User: The target is the DUF3489 domain-containing protein from Sphingomonas.

Target sequence: MTTQKKATTKAAMVTKILSREKGATLPEMSKATGWQPHSCRAFLTGLRKKGSILKEQRSDGQLAYRIAPVVDHPSPIDAERAQ

Starting antibody Fv, numbered sequentially along each chain: VH: EVQLLQSGAELVRPGALVKLSCKASGFSLTNFVIHWVKQRPEQGLEWFGWILPSVGLAIYDPKFQGKASITADTSSNTAYLQLSSLTSEDTAVYYCAGEDLRTGRVDYWGQGTSVTVSS VL: DVLMTQTPLSLPVSLGDQASISCRSSQSLHGSKGNNLLEWYLQKPGQSPKLLIYKASNRFSGVPDRFSGSGSGTDFTLKISRVEAEDLGVYYCFQDLFYGPTFGGGTKLEIK

The predicted pose of the binder on its target:
């Protein structure tokens, strides 16, 4: 059983949106937190030290960052909702 | 089928501590954020916290810091809400709700657990 | 905190009427892509809430097309074109864009 970690509310919110399959762009992170872009990049740098951040280009050319999900057995419902 | 099944009703005394459970079936908790929502009798919905089980992070509405502890056990696929120092203000139905990390939508709801704090 | 204010608090209707419910947020819910990150839920008597509308105007799966959402920025509206008995209950708007998710105060749709 993993012990619960406490984080600042804004750091936890960014971690949540980065955990979504679509991830977040730097502007999305900045909007959610009120952080400047350099603070959002510093936060991503901190997360990358754990080796869990993916960077993907969206169809509109924007770079989205996301935490790699732990996928055990995705259900058909989850697969359909991801479209 | 995808379900969140919550533990049974609680009747407790002021000052007590209660731990509510929210068991997921049909999906892994690591694919979700589990929100906790309070609804006092004849009142509206009040969000008060969530947990991201995949990384073990929880946040709380400031009004509920010190009152609530939200945890998850991914091996049992169960989220927990612990409420401490109970008063009549804590008498409510407590819902757990699942935000699907693939969509970002809160579209799965438990049936609610009634907590009654009687003096 | 983003304050979500719903009006009216109670909306008495006859079956078949059009109903209109307003939600105002204290901050713009306009997302980075121009979409509006506002959700609507219905809680029928004795039931858990259920998602109706996401991103201000998109009906969730299985939601009848008599429900429609509109609005942008800070002002949002949910409309029901012909109220049916199954639509009775309490409607909530909800945001999860900013610091801490918040619900509106609710609008009770009930028979006159």
């Amino acid at each position: 059983m993993t012990t619960q970690k406490k984080a600042t509310t804004k750091a936890a919110m960014v971690t949540k949106i980065l955990s979504r399959e679509k991830g977040a762009t730097l502007p999305e992170m900045s909007k959610a937190t009120g952080w400047q872009p350099h603070s959002c990049r510093a936060f991503l740098t901190g997360l990358r030290k754990k080796g869990s951040i993916l960077k993907e280009q969206r169809s509109d050319g924007q770079l989205a960052y996301r935490i790699a999900p732990v996928v055990d057995h995705p259900s058909p419902i989850d697969a359909e909702r991801a479209q | 089928e995808v379900q969140l099944l919550q533990s049974g009703a609680e009747l407790v005394r002021p000052g007590a501590l209660v731990k509510l459970s929210c068991k997921a079936s049909g999906f892994s908790l690591t694919n979700f954020v589990i929100h906790w929502v309070k609804q006092r009798p004849e009142q509206g919905l009040e969000w008060f916290g969530w947990i991201l089980p995949s990384v073990g992070l929880a946040i709380y509405d400031p009004k509920f810091q010190g009152k609530a502890s939200i945890t998850a056990d991914t091996s049992s696929n169960t989220a927990y809400l612990q409420l401490s120092s109970l008063t009549s203000e804590d008498t409510a139905v407590y819902y757990c709700a699942g935000e699907d990390l693939r969509t970002g939508r809160v579209d799965y709801w438990g049936q609610g657990t009634s907590v009654t704090v009687s003096s | 905190d983003v304050l979500m204010t719903q009006t009216p608090l109670s909306l008495p209707v006859s079956l078949g009427d059009q109903a209109s419910i307003s939600c105002r947020s204290s901050q713009s819910l306009h997302g980075s892509k121009g979409n509006n990150l506002l959700e609507w839920y219905l809680q029928k008597p004795g039931q858990s809430p259920k998602l109706l509308i996401y991103k201000a105007s998109n009906r969730f799966s299985g939601v009848p097309d008599r429900f429609s959402g509109s609005g942008s920025g800070t002002d949002f509206t949910l409309k029901i074109s012909r109220v049916e008995a199954e639509d009775l209950g309490v409607y909530y708007c909800f945001q999860d864009l900013f610091y801490g998710p918040t619900f509106g105060g609710g609008t009770k749709l009930e028979i006159k």

Reply: All structures and binding outcomes here are predictions, with no experimental measurements behind them.

User: Round 1 makes heavy S54R and V55L in CDR-H2. S54 has no steady contact, and V55 grazes target T15. What happens?

Reply: The pair ranks higher and becomes the current lead. In a shifted pose, heavy R54 brushes target S19 and V70, heavy L55 brushes target T15, S19 and I67, and heavy L52 stops packing against target T15. Longer reach may help, though neither mutation can be credited alone.

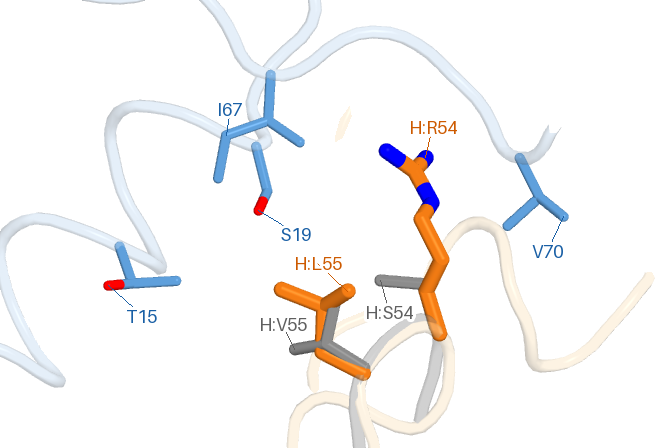
Heavy S54R and V55L, old side chains gray and new orange, with target T15, S19, I67 and V70 in blue. Throughout, dashed lines are the polar contacts of just the one model drawn; only those that persist from model to model count as bonds in the text.

User: Round 2 tries heavy L52F and L101Y. L52 rests on target S19. L101, in CDR-H3, lies against target S19 and R20 and shares a backbone hydrogen bond with target E21.

Reply: The variant underperforms badly in silico, with no reliable pose. The aromatic rings may be too bulky where the leucines fit.

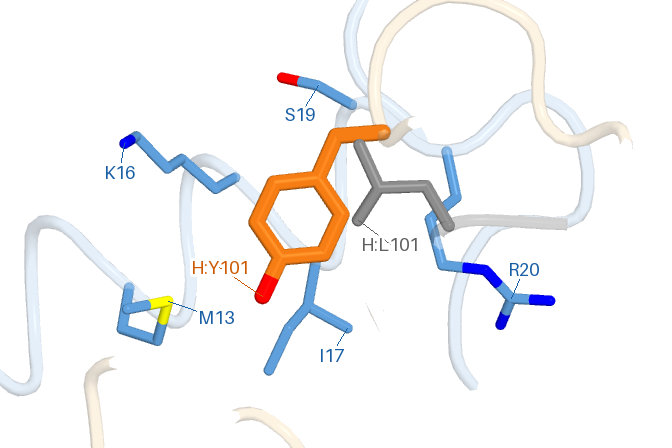
Heavy L101Y with target K16, S19 and R20.

User: What about heavy R102S and light F98M in round 3? The arginine leans on target E21, the CDR-L3 phenylalanine on target K31.

Reply: They are predicted to be harmless, and the current lead stays. Heavy S102 only skims target E21, while light M98 covers target K31 and A32. Methionine plausibly replaces the ring's nonpolar surface.

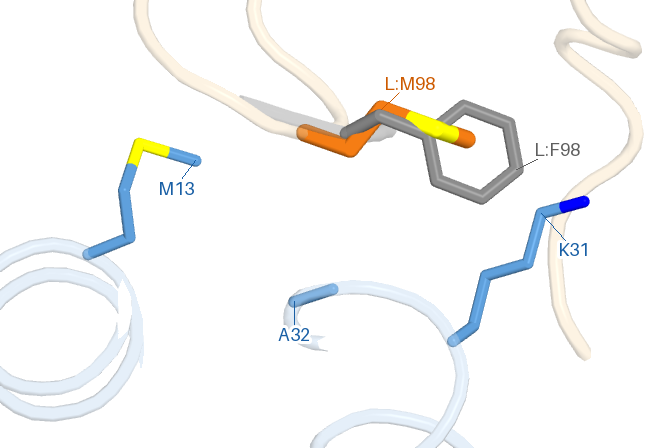
Light F98M with target M13, K31 and A32.

User: Round 4 combines heavy L55M with light D96L and Y99I. Heavy L55 grazes target T15, S19 and I67, light D96 forms salt bridges with target K16 and R20, and light Y99 meets target T9.

Reply: This ranks far lower, and no dependable complex emerges. Reshaping CDR-L3 at two sites may spoil the fit, but the cause cannot be isolated.

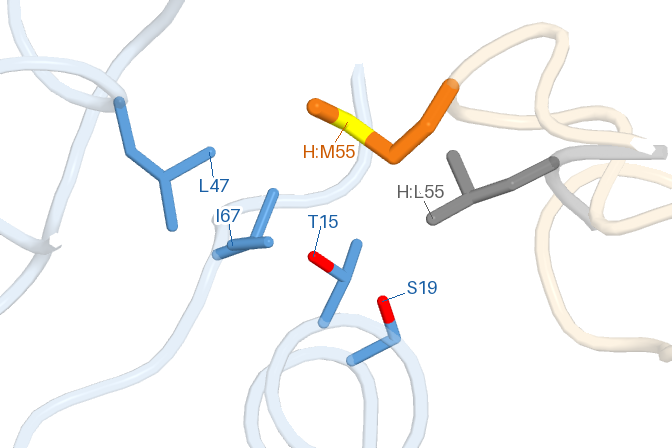
Heavy L55M with target T15, S19, L47 and I67.

User: Round 5 brings heavy L52V and G104P. L52 contacts target S19, and G104, in CDR-H3, just reaches target R20.

Reply: The pair is predicted to be very harmful, leaving the pose uncertain. Valine may fit less well than leucine, or proline may distort the loop.

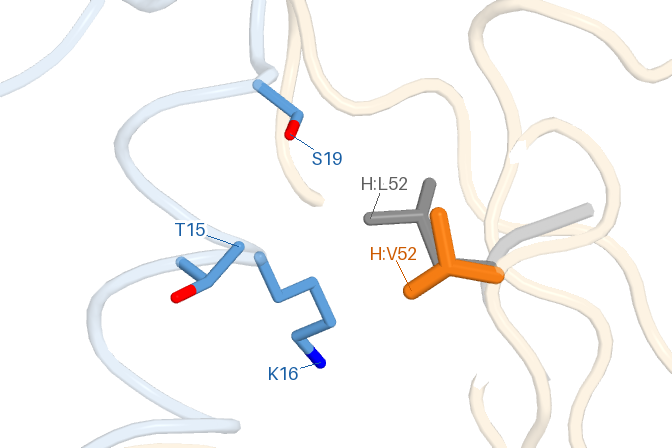
Heavy L52V with target T15, K16 and S19.

User: Round 6 pairs heavy G104E with light G31F. The heavy glycine grazes target R20, while the light one, in CDR-L1, has no steady partner.

Reply: It ranks far higher, and both mutations join the current lead. The pose shifts: heavy E104 forms a salt bridge with target R20, light F31 lies against target E28 and K31, and heavy R54 settles onto target V70. A complementary charge and added packing probably both contribute.

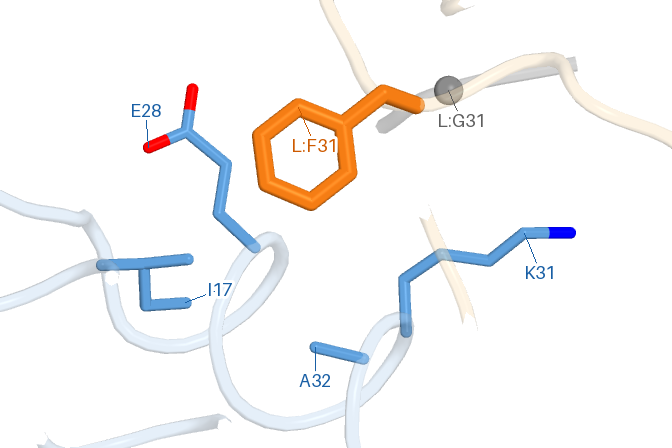
Light G31F with target I17, E28, K31 and A32.

User: Round 7 makes heavy E99S, heavy L101V and light L97V. Heavy E99 bridges to target K16 and R20, heavy L101 engages target S19 through E21, and light L97 brushes target M13, K31 and A32.

Reply: The ranking is much lower, without a trustworthy pose. Removing an acid beside two basic residues could be costly, as could shortening heavy L101.

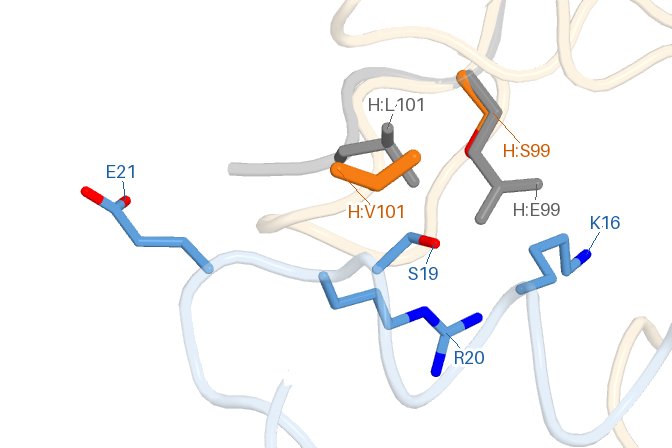
Heavy E99S and L101V with target K16, S19, R20 and E21.

User: How do heavy P53F and light F98W fare in round 8? The CDR-H2 proline lacks steady contacts, and the phenylalanine rests on target K31.

Reply: They underperform in silico. Heavy F53 finds no partner, while light W98 covers target K31 and A32. The binder shifts, bringing heavy F27, S28 and N31 to target P76, P74 and V70, respectively. That apparently fails to repay the lost packing of heavy L52 and R102 and the broken bridge from heavy E104 to target R20.

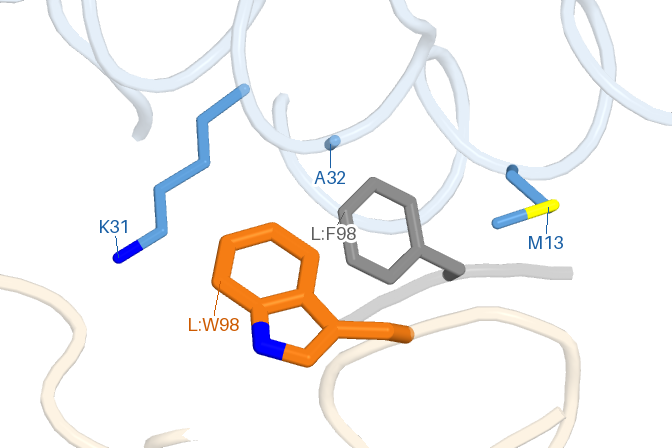
Light F98W with target M13, K31 and A32.

User: Round 9 tries heavy R54S and light Y99M. The arginine hydrogen-bonds to the target's S19 backbone and lies against target V70. The tyrosine contacts target T9.

Reply: Together they are predicted to be very harmful. Heavy S54 loses contact, and light M99 only skims target T9 and M13. The pose moves, breaking the heavy E104 bridge to target R20 and the light S32 hydrogen bond to target E28. The arginine's reach may have steadied the orientation.

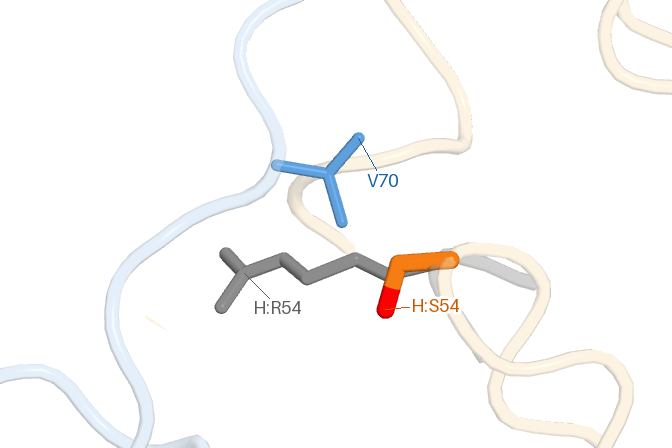
Heavy R54S with target V70.

User: Round 10 has heavy W50I, heavy E99W and light K33N. Heavy W50 covers target A12, M13 and K16, heavy E99 pairs with target K16 and R20, and light K33 with target D60.

Reply: The variant ranks far lower and cannot be placed reliably. Losing both an aromatic surface and an acid around target K16 is a likely reason.

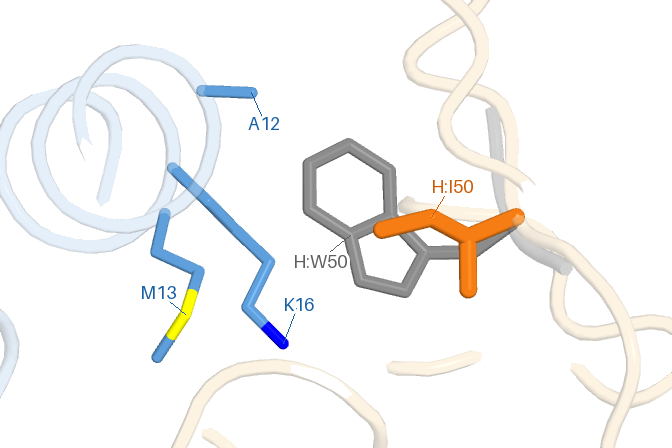
Heavy W50I with target A12, M13 and K16.

User: Round 11 makes light F31W, F98Y and Y99G. F31 touches target E28 and K31, F98 target K31, and Y99 target T9.

Reply: It ranks about level, so the current lead is kept. Light W31 adds target A32, light Y98 keeps target K31, and light G99 grazes target T9, while a shift takes heavy R54 off target V70. The new rings seem to preserve packing, and light Y99 appears dispensable in this combination.

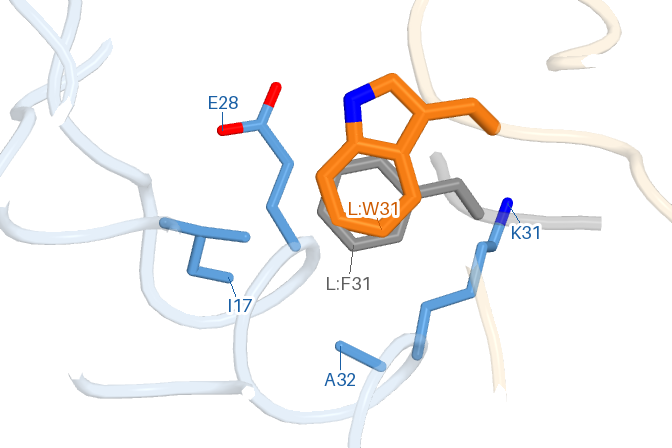
Light F31W with target I17, E28, K31 and A32.

User: Round 12 combines heavy L55V with light H30Q and F98H. Heavy L55 brushes target T15, S19 and I67. Light H30 has a backbone hydrogen bond to target K31, which light F98 also contacts.

Reply: This underperforms severely in silico. All three new residues make only glancing contacts. Heavy L52 gains target T15, but heavy R54 loses target V70, and light S32 and K33 lose their bonds to target E28 and D60. Polar histidine may replace light F98 poorly, though its effect is not isolated.

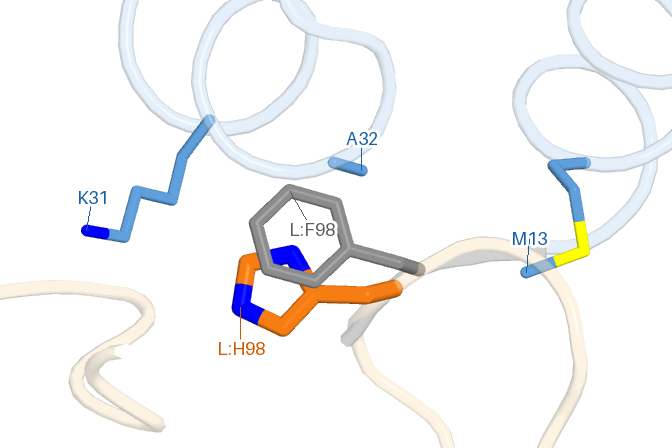
Light F98H with target M13, K31 and A32.

User: And heavy G56S, L57G and L101G in round 13? G56 has no steady partner, L57 covers target A12 and T15, and L101 engages target S19 through E21.

Reply: They rank much lower, with no convincing pose. Glycine removes both leucine side chains, probably costing packing and loosening the loops.

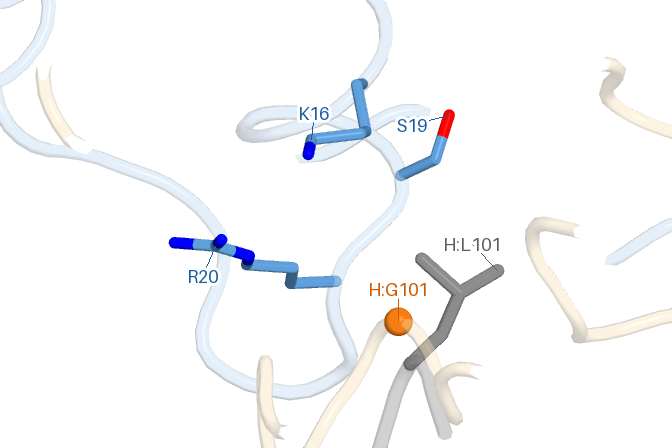
Heavy L101G with target K16, S19 and R20.

User: Round 14 tries heavy L101E and light S28W. The leucine lies against target S19 and R20, and the serine grazes target K31.

Reply: The pair is predicted to be strongly harmful, and the pose is unresolved. Despite nearby positive charges, heavy position 101 may need leucine's nonpolar shape, although the added tryptophan could also interfere.

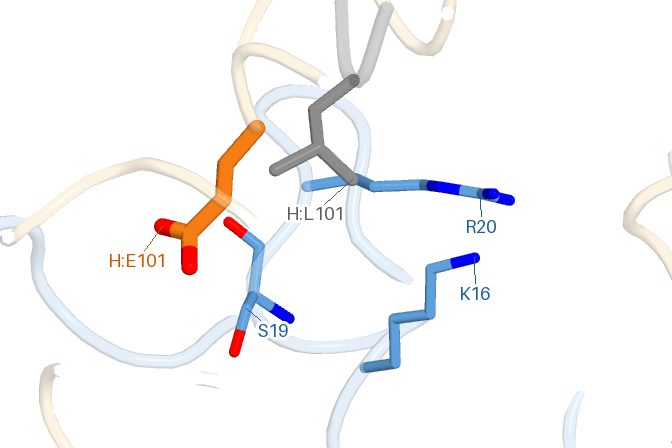
Heavy L101E with target K16, S19 and R20.

User: Round 15 makes heavy E99D with light S28Y and L97S. Heavy E99 bridges to target K16 and R20. Both light residues skim target K31, with L97 also near target M13 and A32.

Reply: It ranks lower. Heavy D99 keeps both bridges, light Y28 has no steady contact, and light S97 grazes target M13. Light H30 trades its hydrogen bond for packing and light F98 gains target A32, but heavy R102 leaves target E21 and heavy E104 loses its bridge. The shorter acid may contribute to the accompanying pose shift.

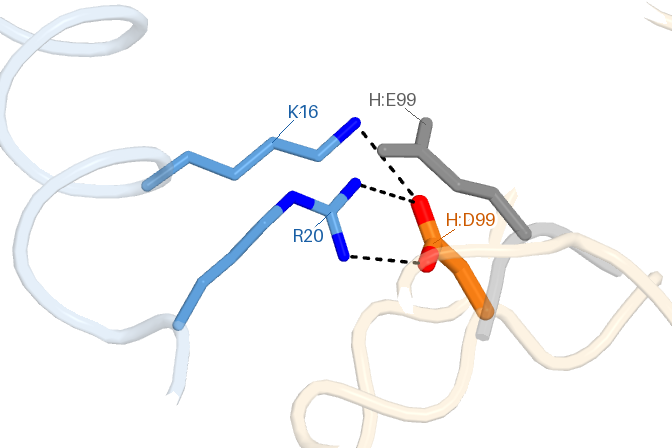
Heavy E99D with target K16 and R20.

User: Round 16 pairs heavy H35A, in CDR-H1, with light Y99T. The histidine brushes target K16, and the tyrosine rests on target T9.

Reply: The design underperforms by a wide margin in silico. Heavy A35 loses contact, and light T99 skims target M13 and A32. As the pose shifts, heavy I59 gains target T9, while the heavy E104 bridge breaks again. Since glycine was tolerated at light position 99, the histidine may matter as a support.

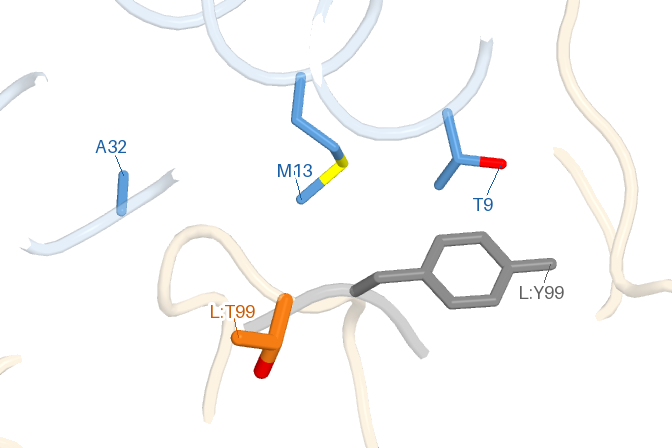
Light Y99T with target T9, M13 and A32.

User: Round 17 tries heavy L55A and light H30L. The leucine grazes target T15, S19 and I67, and the histidine has its backbone bond to target K31.

Reply: These are predicted to be harmless but are not carried forward. Heavy A55 brushes target T15, and light L30 target K31. A shift costs heavy R54 its packing and light K33 its salt bridge. Perhaps in compensation, heavy L52 gains target T15 and light S28 makes a backbone hydrogen bond to target K31.

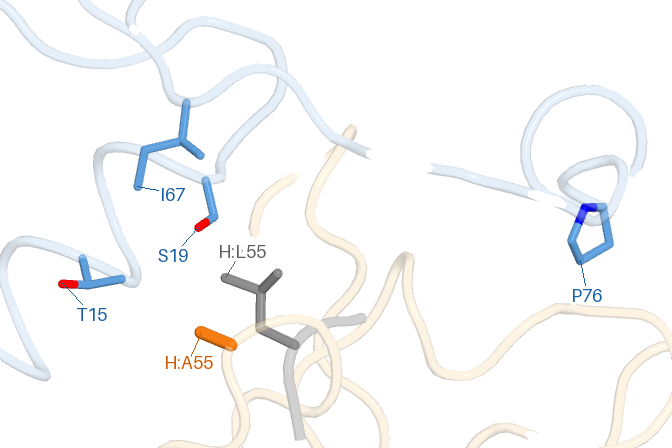
Heavy L55A with target T15, S19, I67 and P76.

User: Round 18 combines heavy N31R with light D96Y and G100P. Of the old residues, only light D96 has a steady contact, a salt bridge to target K16.

Reply: The trio outperforms the current lead in silico and is kept. Light Y96 only grazes target M13 and K16, and the other two make no steady contact, so their own contacts do not explain it. Heavy R54 swaps target V70 for a hydrogen bond to the target's I67 backbone, heavy E104 gains target K22, and light S28 bonds to target K31, though heavy E99 loses its bridge to target R20. The benefit may be indirect, through loop shape.

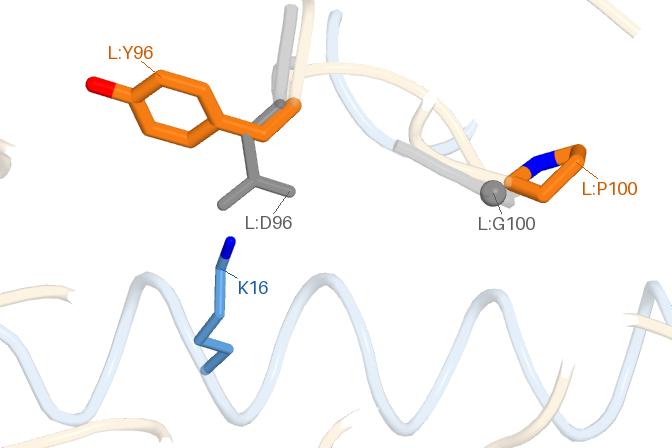
Light D96Y and G100P with target K16.

User: Which design is best overall?

Reply: The round 18 design, which ranks far higher than the start. It carries heavy N31R, S54R, V55L and G104E, plus light G31F, D96Y and G100P.

Its sequence: VH: EVQLLQSGAELVRPGALVKLSCKASGFSLTRFVIHWVKQRPEQGLEWFGWILPRLGLAIYDPKFQGKASITADTSSNTAYLQLSSLTSEDTAVYYCAGEDLRTERVDYWGQGTSVTVSS VL: DVLMTQTPLSLPVSLGDQASISCRSSQSLHFSKGNNLLEWYLQKPGQSPKLLIYKASNRFSGVPDRFSGSGSGTDFTLKISRVEAEDLGVYYCFQYLFYPPTFGGGTKLEIK

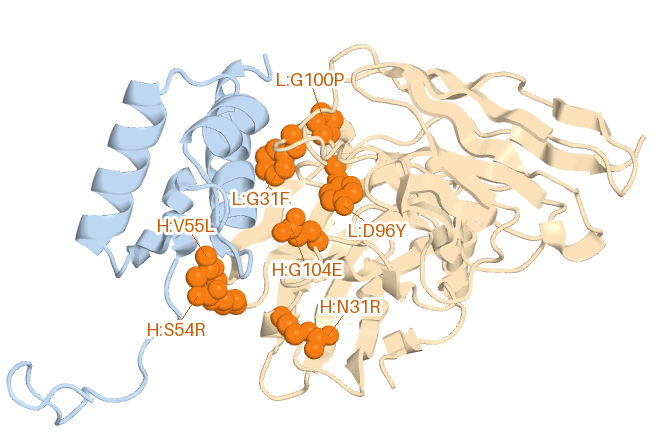
The whole final complex, target pale blue and binder pale orange, with side chains that differ from the start as orange spheres.

User: What does this target want from a binder?

Reply: The predictions favor acids facing its basic patch: heavy E99 at target K16, and heavy E104 at target R20 and K22. Around them, they favor nonpolar packing, with heavy W50, L52 and L57 along the target helix from A12 to S19, and heavy L101 against target S19 and R20. Arginines suit heavy positions 54 and 102, reaching the target's I67 backbone and E21, though the latter arginine seems replaceable. Near target E28 and K31, the preference is for an aromatic at light position 31 and phenylalanine, tyrosine or methionine at light position 98.

The predictions disfavor combinations that replace heavy L52, E99 or L101, shrink heavy H35, W50, R54 or L57, or pull heavy E104 away from target R20. Because the mutations always come in groups, each single-position preference remains an inference.